The site on this DUF402 domain-containing protein from Microbacterium posed a problem of mixed chemistry. Valine, glycine and proline offered nonpolar surface, but charged side chains lay close by, and a binder had to cover the first while leaving the second with water or a polar partner.

Target sequence: MPVEASERPPVGTKVEFRWRKWDGSTHWVHECVYLGSDEWGDWFGQRGGWRSDRPGRSVVVVEDNVMLLPPSGDHVLTMNARPHPTRVYIDIAWDARWSGGEPTGIDMDLDVVDQETRGVYIDDEDEWQEHRVLYGYPLDLVEKLEALTADLFAAVTAHEPPYDPATAAHWLARLVDSTGDPATAER

Starting minibinder, 89 residues: QYGFLVSDKDYTYVLYLDEDEEEFNGYLAIRDKKKKTEKVYFLNKSFEEKLGDLAEELKEIYEKLKKINDEEEIQKIFLERIKKVVKKL

All structures here were computed, and every effect on binding is a prediction rather than a measurement.

In the starting model, the binder's sheet lay against the target strand bearing Val60 and the loops bearing Val62, Glu63 and Pro83 to Pro85. Each mutant carried one edit to the binder and was compared with the template, the best design up to that point.

## Mutant 1: Ile68Gln

Binder Ile68, in a loop, only grazed target Ser58. With Ile68Gln introduced, the predicted verdict for binding was essentially no change. Glutamine found no steady partner, suggesting that the marginal contact had mattered little. The edit was not kept.

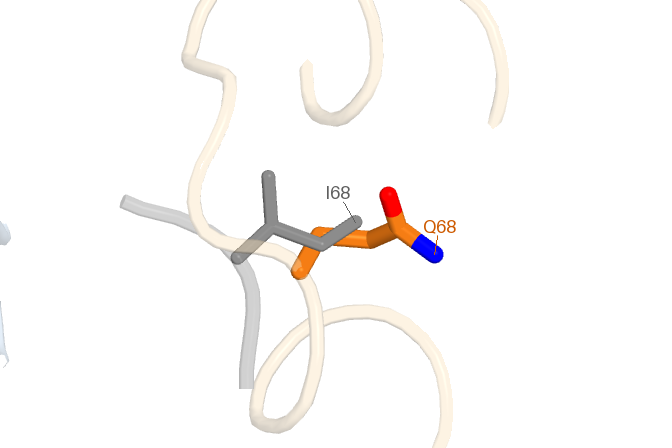
Ile68Gln, with the old side chain gray and the new one orange; target residues, blue in other close-ups, are too distant to appear. Each close-up shows one of several predicted models, with close polar atoms joined by dashes; the text counts only contacts that most of the models share.

## Mutant 2: Leu5Thr

Binder Leu5, on the first strand, rested against target Gly49. Leu5Thr yielded a looser predicted binder. Threonine merely brushed target Val62, and was probably too short and polar to cover the surface that a glycine leaves open.

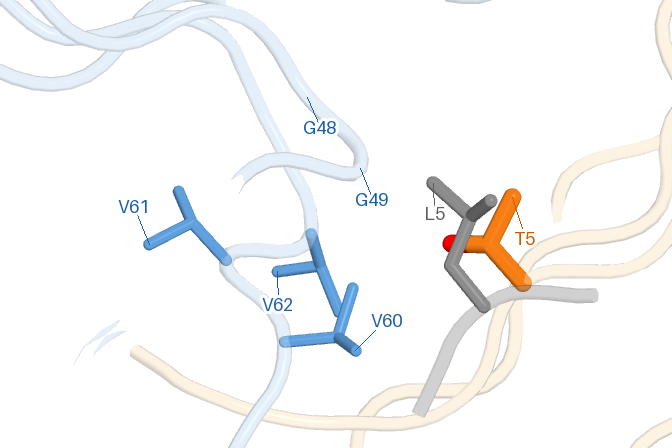
Leu5Thr beside target Gly48, Gly49 and Val60 to Val62.

## Mutant 3: Phe24Leu

The binder's loop residue Phe24 had no lasting contact with the target. When Phe24Leu was introduced, predicted binding improved, and the edit entered the template. Leucine made no steady contact either, so the contacts did not explain the gain.

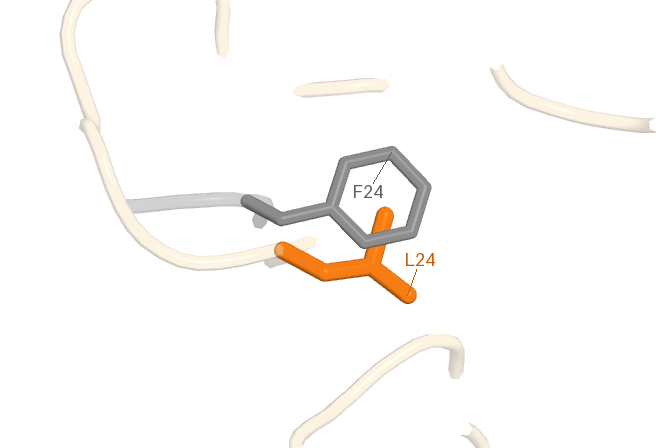
Phe24Leu, with no target residue near enough to draw.

## Mutant 4: Lys83Arg

Lys83, on the binder's third helix, also lacked a steady target partner. The Lys83Arg mutant was compared with the template, and its modelled binding was judged better, so it became the new template.

Arginine itself stayed out of the interface. Elsewhere, binder Glu21 gained a hydrogen bond to target Thr117 and binder Glu71 settled against target Val60, while the binder's first two residues lost some packing. Any benefit was presumably indirect.

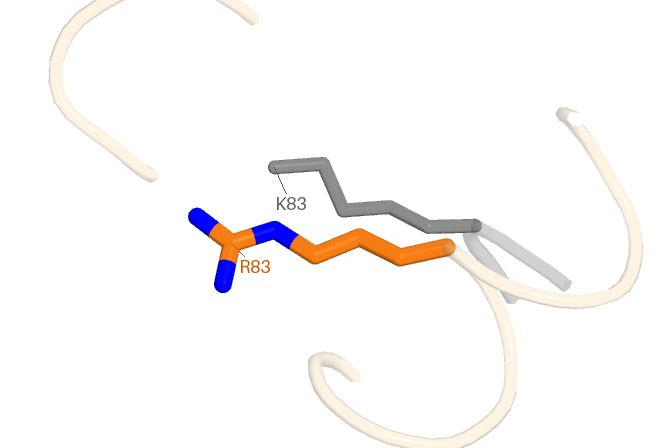
Lys83Arg, with no target residue within drawing range.

## Mutant 5: Glu38Lys

Binder Glu38, on the fourth strand, sat near the like charge of target Glu63. For Glu38Lys, the computed verdict was impaired binding. Lysine formed a salt bridge with Glu63, but binder Arg31 lost its own bridge to that residue. The charge reversal seemed to have displaced an existing pair instead of adding one.

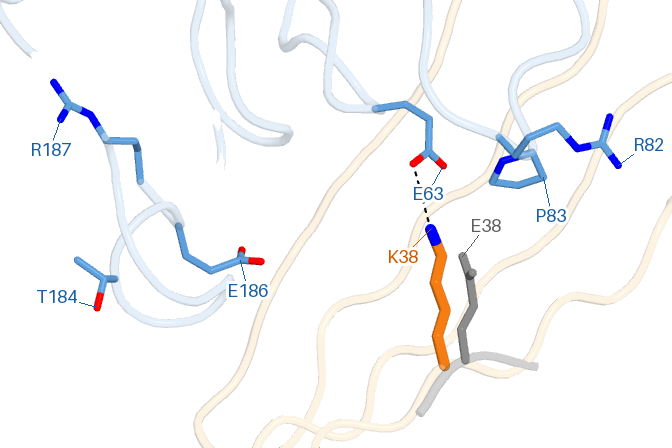
Glu38Lys with target Glu63, Arg82, Pro83, Glu186 and Arg187.

## Mutant 6: Asn25Gln

Asn25, in a binder loop, was hydrogen-bonded to target Thr117. Applied to the template, Asn25Gln gave a binder expected to hold more loosely. Glutamine kept the bond and added packing, but binder Glu21 lost its bond to Thr117 and binder Glu71 left target Val60. The longer amide may have crowded its neighbours.

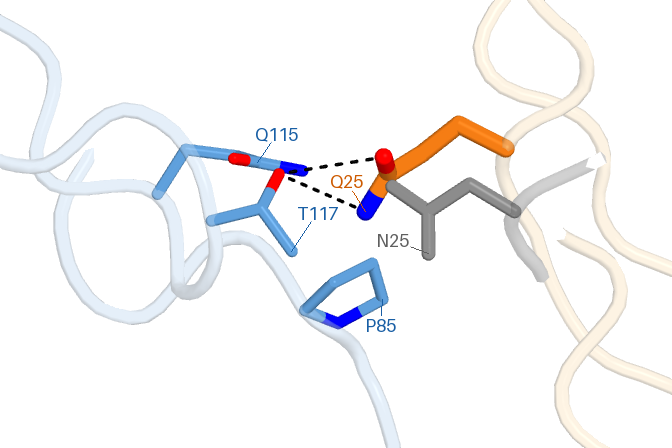
Asn25Gln near target Pro85, Gln115 and Thr117.

## Mutant 7: Glu71Tyr

Binder Glu71, on the third helix, lay against target Val60, and in the starting model had formed a salt bridge with target Arg51. When Glu71Tyr was introduced, predicted binding declined. The ring touched both residues, but binder Leu5 lost target Val62, and hydrogen bonds to target Gln115 and Thr117 disappeared. Added bulk or the loss of negative charge could have been responsible.

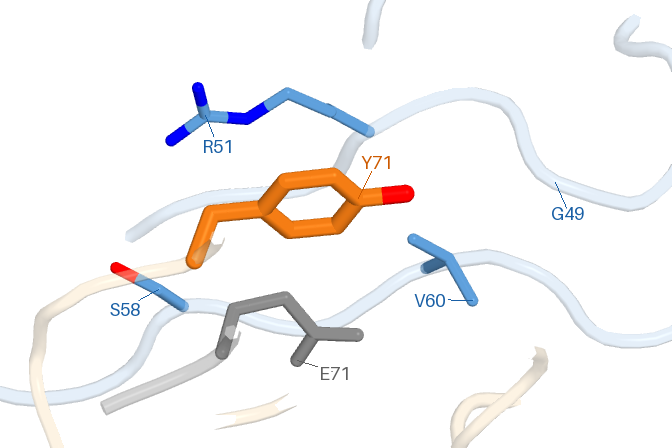
Glu71Tyr with target Gly49, Arg51, Ser58 and Val60.

## Mutant 8: Tyr16Leu

Binder Tyr16, on the second strand, leaned on target His84 and Pro85. Set against the template, Tyr16Leu was judged worse in modelled binding. Leucine reached the same residues, so a broad aromatic face may simply have suited their rings better than a branched aliphatic group.

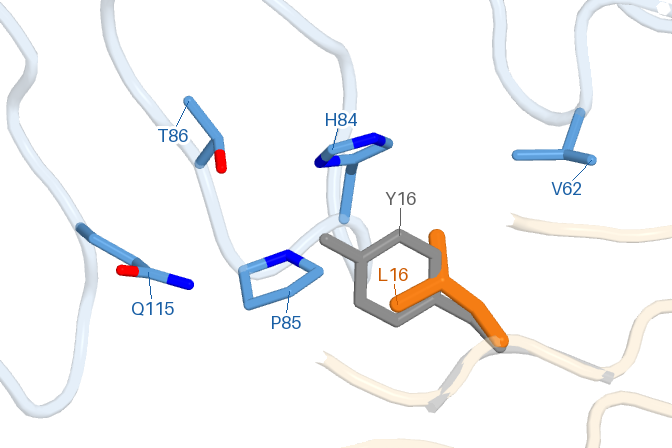
Tyr16Leu beside target Val62, His84 and Pro85.

## Mutant 9: Leu5Phe

In this template, binder Leu5 nestled among target Gly48, Gly49, Val60 and Val62. With Leu5Phe, the predicted verdict was severe impairment. Phenylalanine lost Val62 while retaining the others, which suggested that the larger, flat side chain fitted poorly despite being nonpolar.

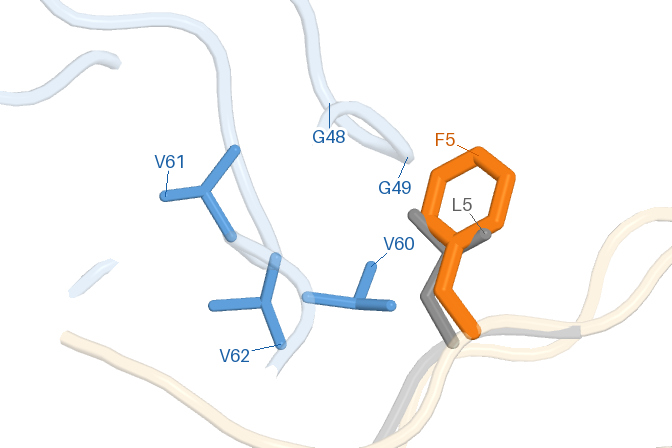
Leu5Phe among target Gly48, Gly49 and Val60 to Val62.

## Mutant 10: Thr37Gln

Thr37, on the binder's fourth strand, made no persistent target contact. Thr37Gln yielded a weaker binder in the prediction. Glutamine found no partner either, and although contacts shifted elsewhere, they offered no clear cause.

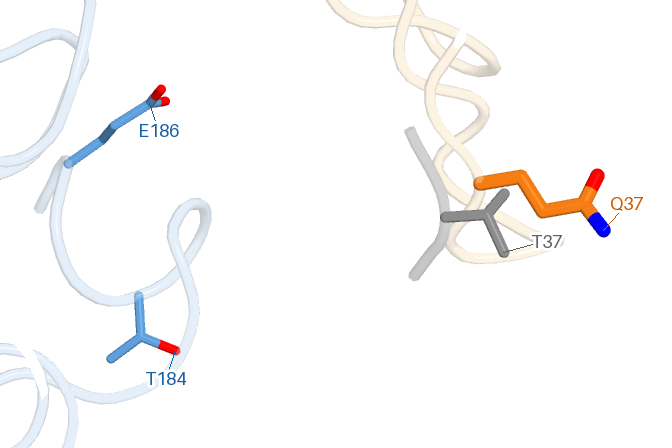
Thr37Gln with target Thr184 and Glu186.

## Mutant 11: Leu5Glu

Leu5Glu put a carboxylate where the binder's leucine had met target Gly48, Gly49, Val60 and Val62. On its introduction, predicted binding declined sharply. The mutant could not be placed reliably on the target. A likely reason was the cost of stripping water from a charge against a nonpolar patch.

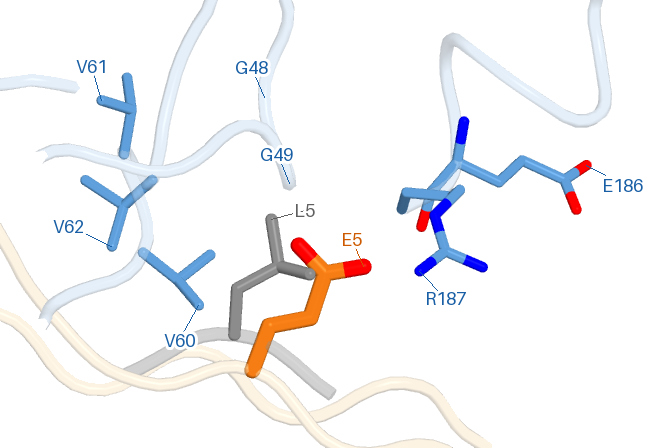
Leu5Glu with target Gly48, Gly49, Val60 to Val62, Glu186 and Arg187.

## Mutant 12: Val14Ile

Binder Val14, on the second strand, touched target Val62. The Val14Ile mutant was weighed against the template, and its computed binding was judged far worse. Isoleucine still met Val62, so the local contacts did not account for so large a loss. There may have been no room for an extra carbon without shifting the binder.

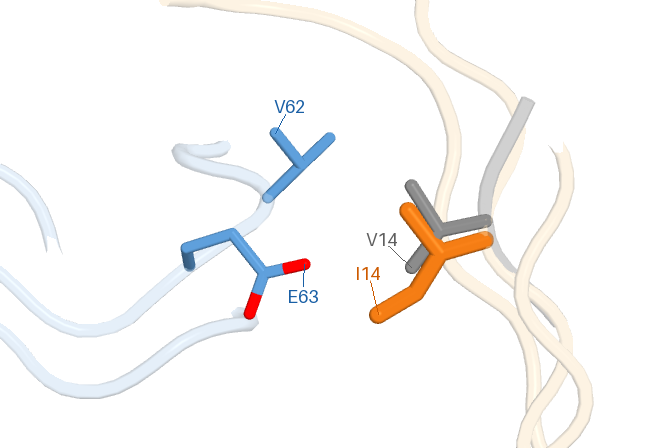
Val14Ile next to target Val62 and Glu63.

## Mutant 13: Leu5Val

Leu5Val shortened the binder side chain that spanned target Gly48, Gly49, Val60 and Val62. The verdict for predicted binding was a large impairment. Valine held the two target valines but no longer reached the glycines. Together with the threonine, phenylalanine and glutamate mutants, this implied a need for leucine's length and shape as well as its nonpolar character.

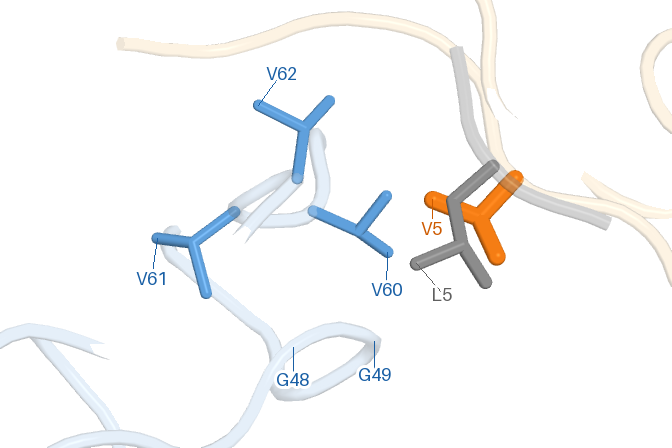
Leu5Val facing target Gly48, Gly49 and Val60 to Val62.

## Mutant 14: Glu71Pro

Glu71Pro replaced the binder's helical glutamate, which rested on target Val60. The edit produced a looser binder in the model. Proline gave up Val60 and only skimmed target Arg51. Lost packing, lost charge and a constrained backbone were all plausible contributors.

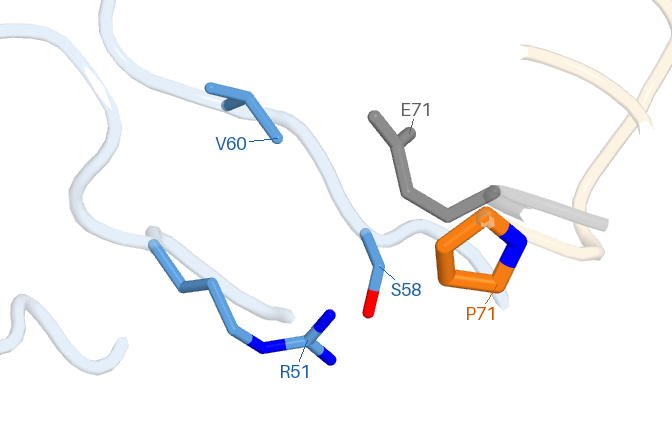
Glu71Pro near target Arg51, Ser58 and Val60.

## Mutant 15: Glu71Arg

Glu71Arg reversed the charge of the same binder residue beside target Val60. When it was introduced, expected binding fell.

Arginine formed a salt bridge with target Asp53, hydrogen-bonded to the backbone of target Ser52 and Val59, and lay against target Arg51 and Ser58. However, it brought positive charge close to Arg51, and binder Leu5 lost target Gly48 and Val62. All three replacements of Glu71 removed an acid near Arg51, which may have been their shared defect.

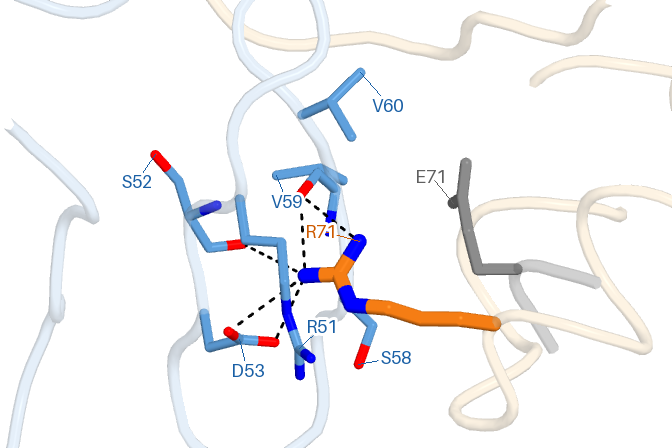
Glu71Arg with target Arg51 to Asp53 and Ser58 to Val60.

## Mutant 16: Arg31Lys

Binder Arg31, on the third strand, formed a salt bridge with target Glu63. Compared with the template, Arg31Lys was judged better in predicted binding, and the edit was carried forward. Lysine preserved the bridge, while binder Glu21 lost its hydrogen bond to target Thr117. The smaller cation may have fitted more easily, though the contacts alone did not explain the gain.

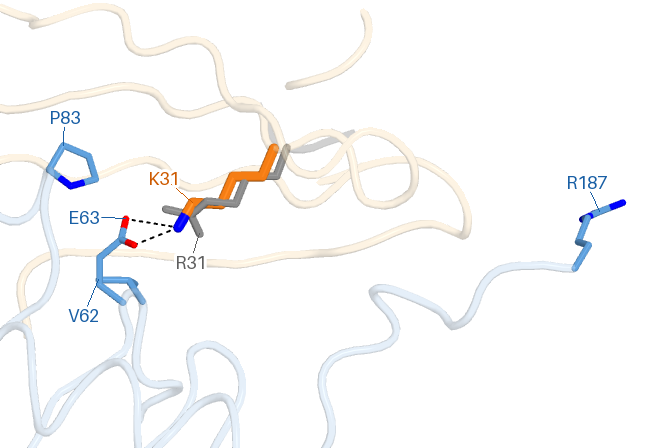
Arg31Lys with target Val62, Glu63, Pro83 and Arg187.

## Mutant 17: Tyr27Ile

Binder Tyr27, on the third strand, hydrogen-bonded to target Glu63 and lay across that residue and target Pro83, His84 and Pro85. With Tyr27Ile introduced, the computed verdict was greatly impaired binding. No dependable arrangement of the complex emerged. Isoleucine lacked both the ring and the hydroxyl, and either loss could have mattered.

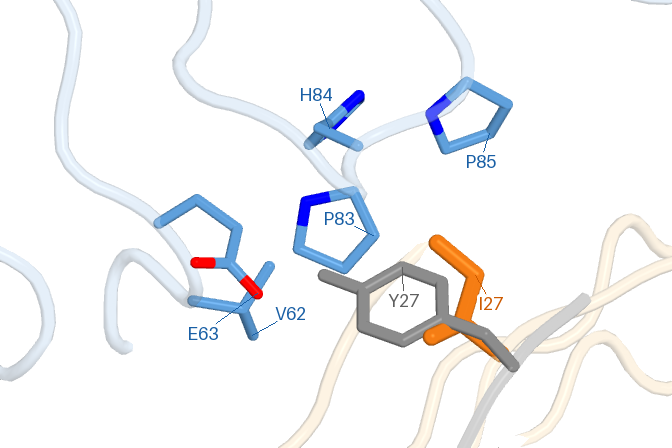
Tyr27Ile, laid onto the earlier design's pose, with target Val62, Glu63 and Pro83 to Pro85.

## What the predictions favored

The best design combined Phe24Leu, Lys83Arg and Arg31Lys. It was predicted to bind far better than the starting design, and its interface was modelled with confidence.

Final sequence: QYGFLVSDKDYTYVLYLDEDEEELNGYLAIKDKKKKTEKVYFLNKSFEEKLGDLAEELKEIYEKLKKINDEEEIQKIFLERIRKVVKKL

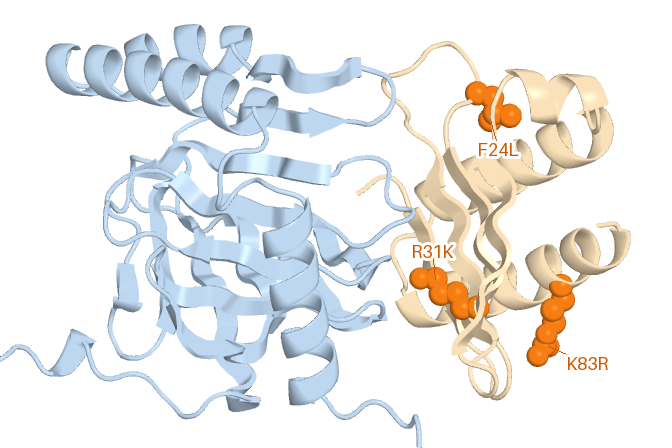
The final complex, with the target pale blue, the binder pale orange and the side chains that differ from the start as orange spheres.

The predictions favored a closely fitted nonpolar centre, with binder Leu5 spanning target Gly48, Gly49, Val60 and Val62, and the compact binder Val14 against Val62. Beside it they favored tyrosines at binder positions 16 and 27, covering target His84 and Pro85, with Tyr27 also bonding to target Glu63. Charge was best supplied by lysine at binder position 31, paired with Glu63, and by glutamate at binder position 71, near target Arg51 and Val60.

The final model also placed binder Val40 and Phe42 on target Pro83, and paired binder Glu21 and Lys36 with target Arg118 and Asp181, respectively, although no edit tested those positions. Away from the interface, binder Leu24 and Arg83 were preferred for reasons that remained unclear.

The predictions disfavored changing the size or polarity of the central side chains, exchanging the tyrosines for aliphatic residues, and adding a second cation to compete for target Glu63. They also weighed against longer side chains at binder positions 25 and 71, where new contacts came with the loss of established ones.